Scientist: The surface our minibinder covers on octanoyltransferase spans a helix, a strand and nearby loops, mixing hydrophobic side chains with lysines and acidic residues.

The target sequence is: MERSECLFSNSFLSCFSSFNLVPYAAAISSMASVVDQILNRHHNSVLWFLEHDHLYTAGASANSSDLIANPQAPIFTTDRGGKYTYHGPGQLIVYMMLDLKALYHNQPDIKKFVSDMCEWLIASLKEVGAHCITDEENIGIWCFDETQNKKKIASIGLKLKKWVTYHGVAINISPDLSKFNFIKPCGLSSHSISSLEALGHNIDISKLRSILIKNFLIMFNIND

The 63-residue starting binder is: MTKEDKLDEIVEKLFSKYLSEHHPGKISASSLDEAEKMIDEKFEGDEEFKKIAKEEIKKVLNL

Predicted structure:
Amino acid sequence: MERSECLFSNSFLSCFSSFNLVPYAAAISSMASVVDQILNRHHNSVLWFLEHDHLYTAGASANSSDLIANPQAPIFTTDRGGKYTYHGPGQLIVYMMLDLKALYHNQPDIKKFVSDMCEWLIASLKEVGAHCITDEENIGIWCFDETQNKKKIASIGLKLKKWVTYHGVAINISPDLSKFNFIKPCGLSSHSISSLEALGHNIDISKLRSILIKNFLIMFNIND
Amino acid sequence: MTKEDKLDEIVEKLFSKYLSEHHPGKISASSLDEAEKMIDEKFEGDEEFKKIAKEEIKKVLNL
Repeated sequence: MERSECLFSNSFLSCFSSFNLVPYAAAISSMASVVDQILNRHHNSVLWFLEHDHLYTAGASANSSDLIANPQAPIFTTDRGGKYTYHGPGQLIVYMMLDLKALYHNQPDIKKFVSDMCEWLIASLKEVGAHCITDEENIGIWCFDETQNKKKIASIGLKLKKWVTYHGVAINISPDLSKFNFIKPCGLSSHSISSLEALGHNIDISKLRSILIKNFLIMFNIND
Repeated sequence: MTKEDKLDEIVEKLFSKYLSEHHPGKISASSLDEAEKMIDEKFEGDEEFKKIAKEEIKKVLNL
């Protein structure tokens, strides 16, 4: 992984963080390489923490009508599920290359994994004071603003290849939310997107990353 | 392509559909029906494996 530091490693999981903005094409290449290594039993599961410079992605179900205006930034077509989304500074990306057979002791369960992942995110956000929920109609992690409007704080978009996940989650710490005005993010109005900062939670990205790693180890019973 | 590879492809499609559907923690009945149709098509002529594959799909969906 490009210009990264290892924050945690044992026989079950390795966690890396990149200290510079990572080019999207380099991230896609690195994920593909890590997934192949996991499938060939040459690597364990990986969490990769990073930020991208300003860019947009069009997922497998994106409609051209979801691009409202030219954002003056790169647009990438990607194989992840979903529609359009935005990435940029202040949004913490967690790419998740997880060997689900290993993580669940050869009894992997799609429903349990998605539930455990959402619980992991909710527990981590609660530690920074954000009381969030899942939504029955829209995948993601949602919190309420001061006027009781439901706002998406974290976006979830993964794929599975032979029981190894890739892509991941994007957590809005303090991104420029106006960048969402150029798209219908995942088919939703851009006004349904917010950030921890906009909801009054000022958190350092390195602190949230540490909380996320800790709670991941607890949720998935990974001891070291 | 092996039978295991073909089953993995079905699971991969279920995973993507589960993440795109609006009911986290629950798979729709139409998604299960679609997976069983795919099993019937991909494993035509092997009735014993069709049964094994349908049971495996129920396990990965916690049914």

How do they meet?

Colleague: The binder's first helix lays Val11, Glu12, Phe15, Tyr18 and Leu19 across that surface, while its third helix reaches target Ile110 and Trp163. All structures and outcomes here come from a structure prediction model, with no measurement of binding. Each round mutates the working design, the best binder so far, and is compared with it.

Scientist: What happens with S16D, H22F and V60G?

Colleague: The predicted effect is negative. Asp16 forms a salt bridge with target Lys159, and loop residue Phe22 exchanges histidine's backbone hydrogen bond to target Glu137 for packing against target Asn138 and Ile139. Gly60 loses valine's contact with target Trp163. No single mutation can be blamed, and the starting design stays.

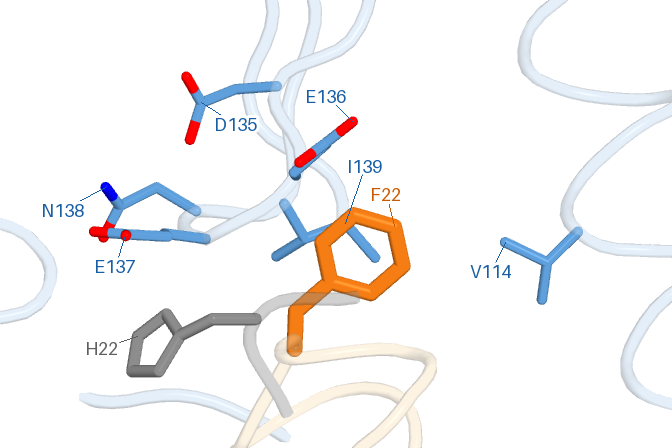
H22F is shown near target Glu137, Asn138 and Ile139, with the old side chain gray, the new one orange and target residues blue. The close-ups each come from a single predicted structure, whose polar contacts are dashed; the discussion ignores those that don't recur across predictions.

Scientist: And V60G with S20E and H23R?

Colleague: That combination is superior by the score and becomes the working design. Unlike serine, Glu20 in the first helix reaches the target's Gly81 and hydrogen-bonds to its Ser61 and Gly82 backbone. Arg23 turns a glancing loop contact into a hydrogen bond to target Glu136's backbone. Gly60 keeps its backbone bond with target Ile110, and binder Asp5 gains a salt bridge. The added polar contacts may explain the gain, but the mutations share the credit.

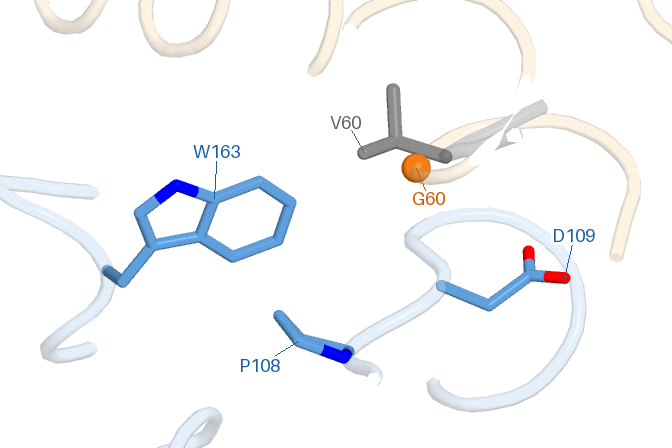
V60G is shown with target Pro108, Asp109 and Trp163.

Scientist: What does E20Q do?

Colleague: It gives a poorer predicted binder. Glutamine only brushes target Ser61, losing glutamate's hydrogen bonds. Since the two are similar in size, the carboxylate seems to matter, perhaps as a stronger hydrogen-bond acceptor.

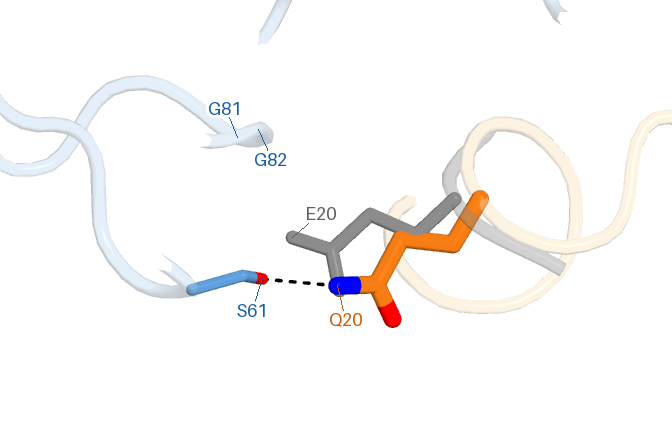
E20Q is shown with target Ser61, Gly81 and Gly82.

Scientist: What about E20W?

Colleague: It is far inferior by the score. Tryptophan spreads onto target Ile139, Ile156 and Gly157, but the hydrogen bonds vanish, and binder Phe15 and Leu61 lose some packing. Bulk apparently cannot replace the polar fit.

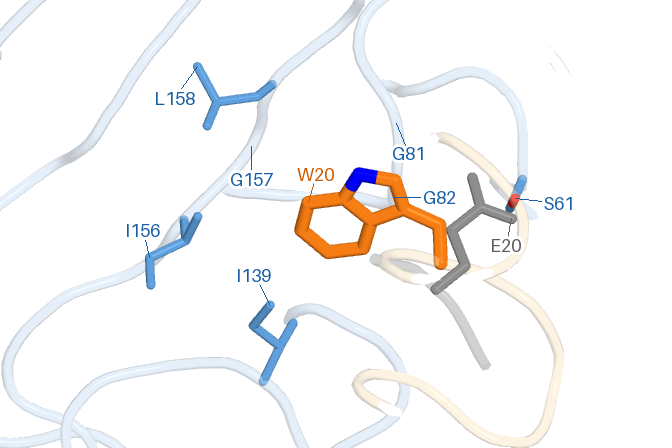
E20W appears among target Ser61, Gly81, Gly82, Ile139 and Ile156.

Scientist: How does D5N fare?

Colleague: The predicted effect is strongly negative. Asp5, early in the first helix, pairs with target Lys162, and with neutral asparagine the binder cannot be placed reliably. That suggests the charge matters, though there are no new contacts to inspect.

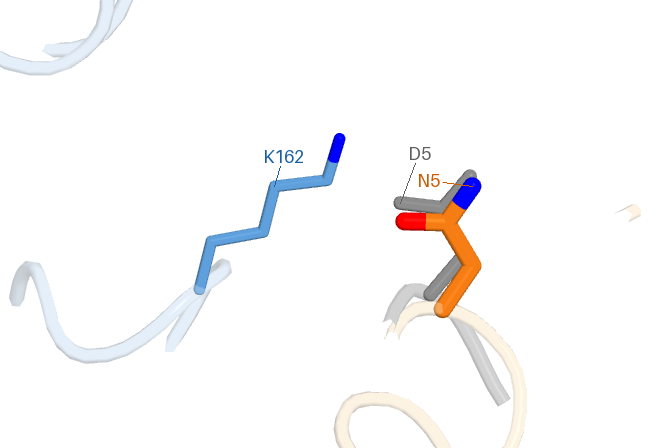
D5N is shown beside target Lys162.

Scientist: And L14Y, along the same helix?

Colleague: This is a much poorer predicted binder. Leu14 rests against target Ile110, whereas the variant's placement is uncertain. A larger ring with a polar tip may fit badly there.

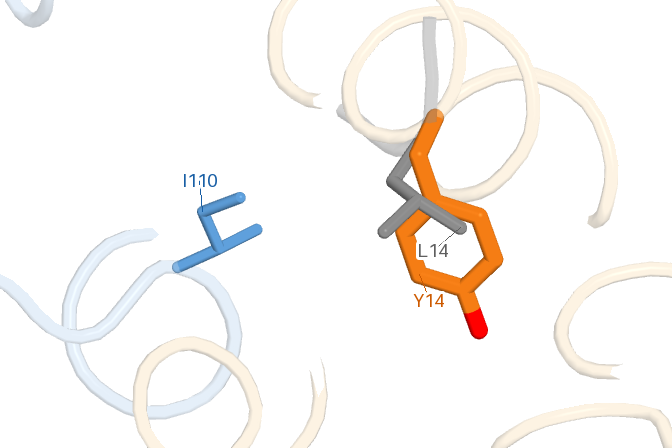
L14Y is shown beside target Ile110.

Scientist: What comes of G60D in the third helix?

Colleague: By the score, it is inferior. Aspartate retains the backbone bond with target Ile110 and adds contact with target Trp163, but binder Leu61 loses its packing against that isoleucine. A charge may be unwelcome beside these hydrophobic residues.

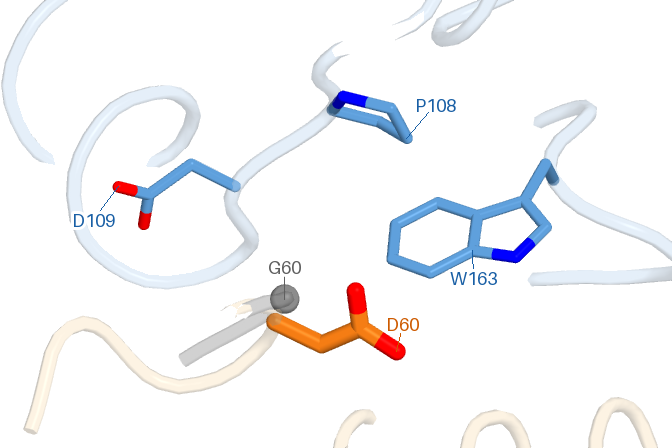
G60D appears with target Pro108, Asp109 and Trp163.

Scientist: What does V11I change?

Colleague: Its predicted effect is negative. Both side chains lie against target Trp163, so the contacts do not explain the difference.

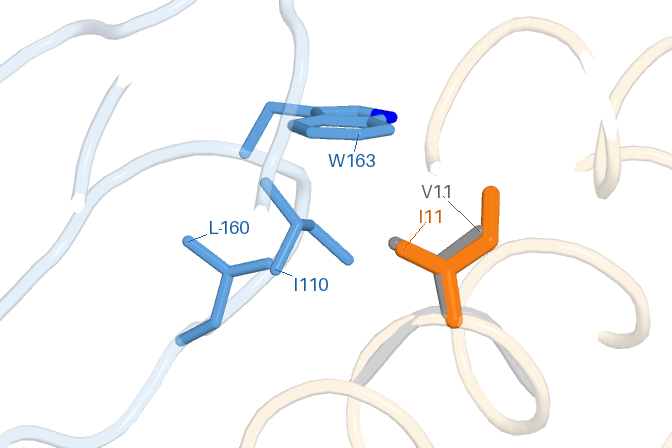
V11I is shown with target Ile110, Leu160 and Trp163.

Scientist: Suppose the mutation is H22F alone?

Colleague: That makes a better predicted binder, and it is carried forward. His22 has no stable target contact in the working design, while phenylalanine reaches target Val114, Asn138 and Ile139. Binder Leu19 also gains contact with that isoleucine, although binder Gly60 loses its backbone bond. The ring plausibly extends the hydrophobic interface. In the first round, the accompanying mutations or the different background may have masked its value.

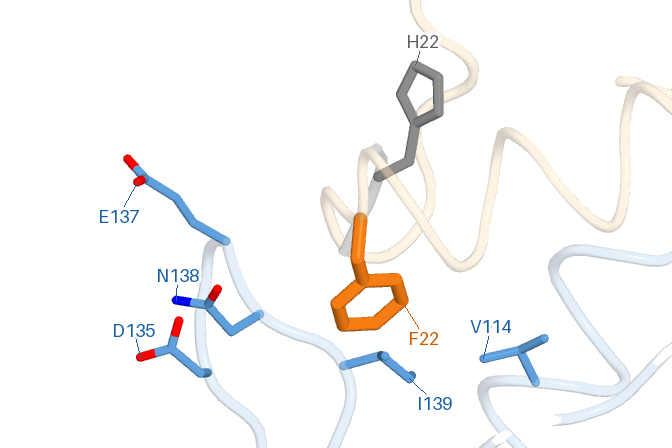
H22F appears with target Val114, Asn138 and Ile139.

Scientist: How about E56T with L61F?

Colleague: The predicted effect is positive, and both join the working design. In the third helix, Thr56 grazes target Trp163, where glutamate made no lasting contact. Phe61, like leucine, meets target Ile110 and bonds through its backbone to target Lys111. Elsewhere, binder Tyr18 gains packing, Gly60 recovers its backbone bond and Asn62 hydrogen-bonds to target Asp109, although binder Glu4 loses a salt bridge and Phe15 some packing. The helix may sit better, but neither mutation is isolated.

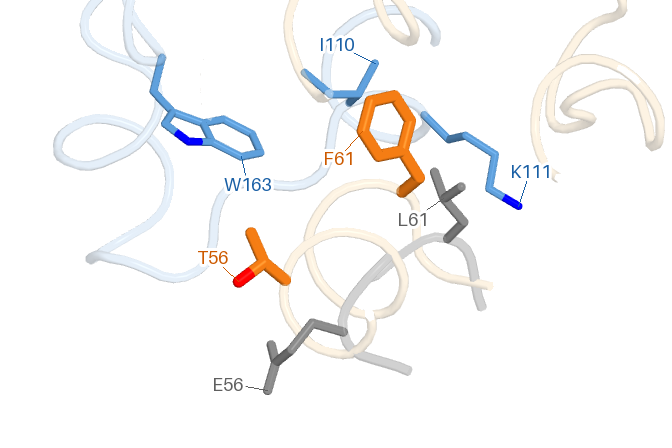
L61F and E56T are shown with target Ile110, Lys111 and Trp163.

Scientist: What follows from G25E?

Colleague: The variant is far inferior by the score. The backbone of loop residue Gly25 hydrogen-bonds to target Lys111, which glutamate hardly reaches, and binder Ile27 and Phe61 lose their contacts with that lysine too. Glycine may permit a loop shape that matters more than an opposite charge.

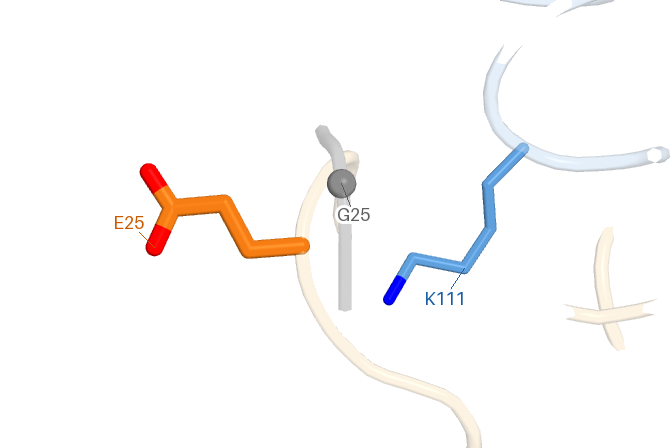
G25E is shown beside target Lys111.

Scientist: And S16D with S31L?

Colleague: Together they give a poorer predicted binder. Asp16 turns serine's faint contact with target Lys159 into a salt bridge, while position 31, in the second helix, stays off the interface. Binder Leu19 loses target Val114, however, and binder Phe61 and Asn62 lose their backbone bonds to target Lys111, which may outweigh the new pairing.

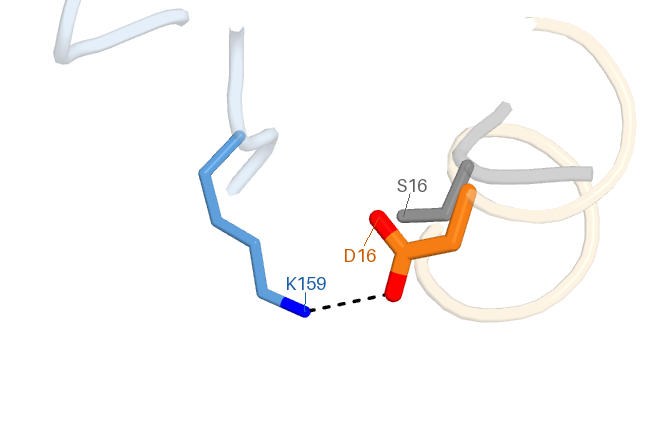
S16D is shown beside target Lys159.

Scientist: What about S16A, K26Y and I27L?

Colleague: Their predicted effect is negative. Ala16 gives up a faint contact, and Tyr26 skims target Lys111 just as its predecessor does. Leu27 loses most of isoleucine's packing against that lysine, and binder Asn62 loses its backbone bond to it. A looser fit there is a possible cause.

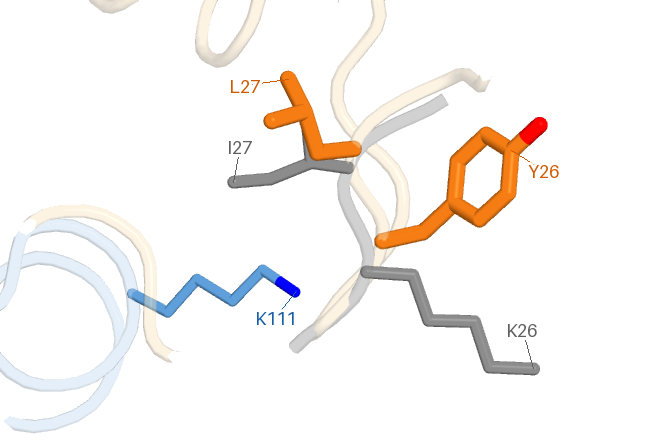
I27L and K26Y appear with target Lys111.

Scientist: How does the round with E12N, F22M and T56V go?

Colleague: It yields a much poorer predicted binder. The shorter Asn12 hydrogen-bonds to the target backbone at Leu160 instead of Lys162. Met22 loses the ring's packing against target Val114 and Ile139, while Val56 remains marginal. Binder Asn62 also lets go of target Asp109, so the damage could have several sources.

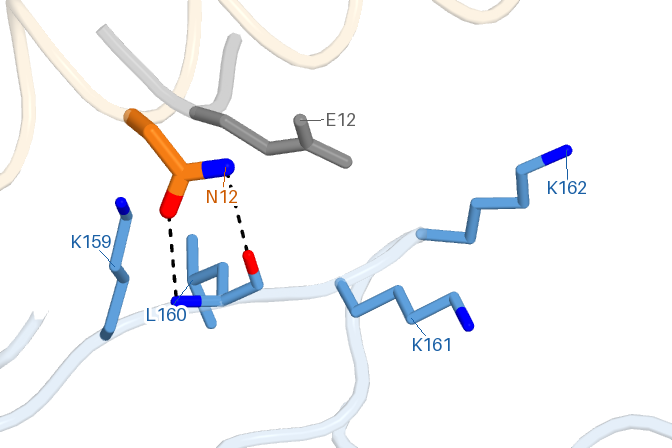
E12N is shown with target Lys159, Leu160, Lys161 and Lys162.

Scientist: And E12I, K26R and N62Q?

Colleague: By the score, that is far inferior, and no dependable bound arrangement emerges. Isoleucine cannot make Glu12's side-chain hydrogen bond, and glutamine might disturb Asn62's bond to target Asp109. Binder Lys26 has little contact to lose, but the effects cannot be separated.

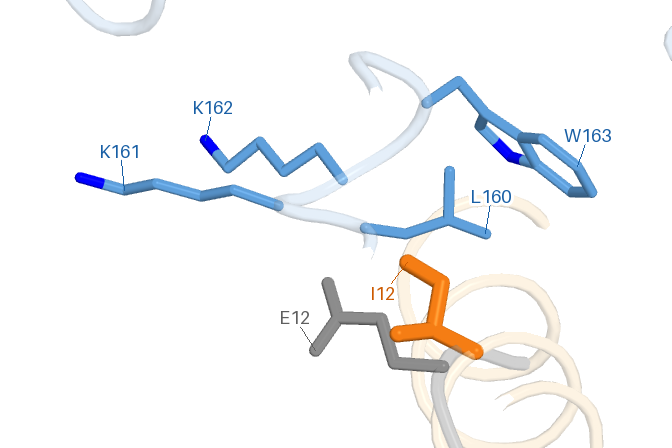
E12I appears with target Leu160, Lys161, Lys162 and Trp163.

Scientist: What happens when V11I accompanies S28D?

Colleague: The predicted effect is strongly negative. Ile11 still meets target Trp163, and loop position 28 makes no regular contact either way. Yet binder Leu19 loses target Val114, and binder Gly25 and Phe61 lose their bonds to target Lys111. Asp28 might alter the loop, though V11I is also unfavorable alone in an earlier design.

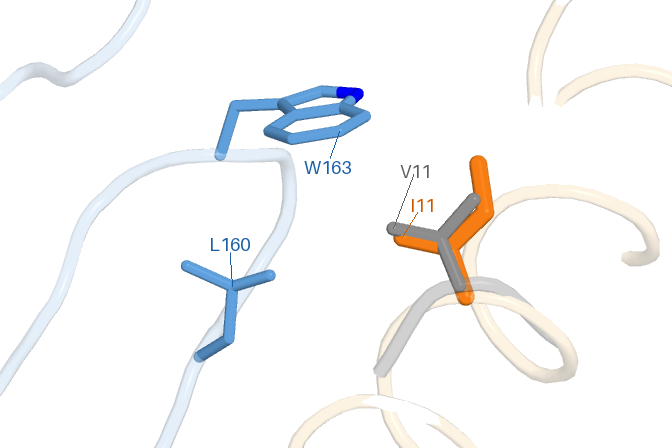
V11I is shown with target Leu160 and Trp163.

Scientist: And S16D with S28D?

Colleague: This pair is far inferior by the score. Asp16 again bridges to target Lys159, and Asp28 remains off the interface, but the binder's loop loses contacts at Phe22, Pro24 and Gly25. Both S28D variants break the Gly25 bond, which suggests an indirect effect on the loop without proving it.

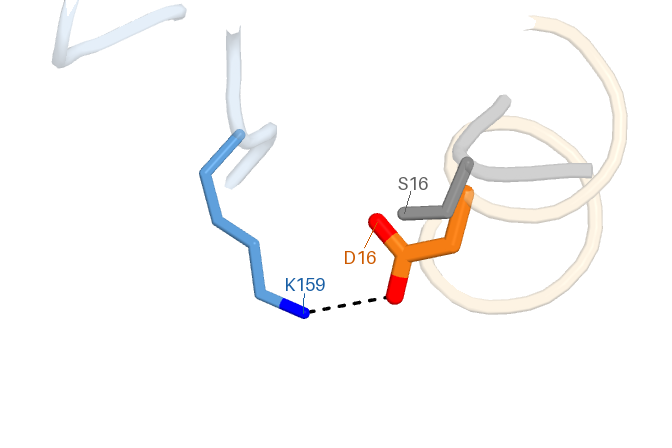
S16D appears next to target Lys159.

Scientist: What do D5P, L19N and K59A do?

Colleague: They produce a much poorer predicted binder with no trustworthy placement. Proline removes the charge that pairs with target Lys162 and may disturb the helix. Asparagine puts a polar group where Leu19 meets target Val114, Ile139 and Leu158. Binder Lys59 only skims target Pro108, so the other mutations are likelier causes.

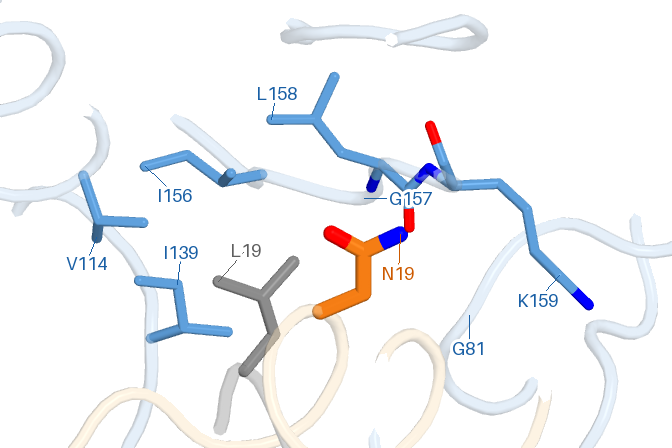
L19N is laid onto the earlier design's pose, near target Val114, Ile139 and Leu158.

Scientist: Which design is best overall?

Colleague: The one carrying S20E, H22F, H23R, E56T, V60G and L61F. It is a far better predicted binder than the start, with a confidently modelled interface.

Its sequence is: MTKEDKLDEIVEKLFSKYLEEFRPGKISASSLDEAEKMIDEKFEGDEEFKKIAKETIKKGFNL

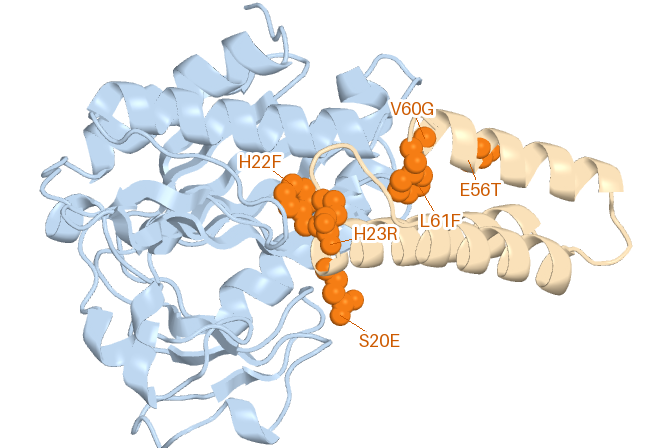
The whole final complex shows the target in pale blue and the binder in pale orange, with side chains that differ from the start as orange spheres.

Scientist: So what does this target want from a binder?

Colleague: The predictions favor a hydrophobic center with precisely placed polar contacts around it. Binder Phe15, Tyr18 and Leu19 cover the patch around target Ile110, Val114 and Leu158, and an aromatic Phe22 extends the coverage at target Ile139. Nearby, the binder does better with Val11 than isoleucine, and with Leu14 than tyrosine.

At the edges, they favor binder Asp5 and probably Glu12, for the side chain and backbone of target Lys162 respectively. Binder Glu20 is preferred to glutamine or tryptophan, although its hydrogen bonds are not among the final model's contacts. Binder Gly25, Ile27, Phe61 and Asn62 surround target Lys111, and glycine is preferred to aspartate at binder position 60. Arg23, Thr56 and Phe61 enter the binder only in combinations, so their individual worth is unknown.

The predictions argue against neutralizing the acids at binder positions 5 and 20, crowding the first helix, or disturbing the loop beside target Lys111. They also give no support to adding a salt bridge to target Lys159, since every variant that gains it loses contacts elsewhere and is inferior by the score.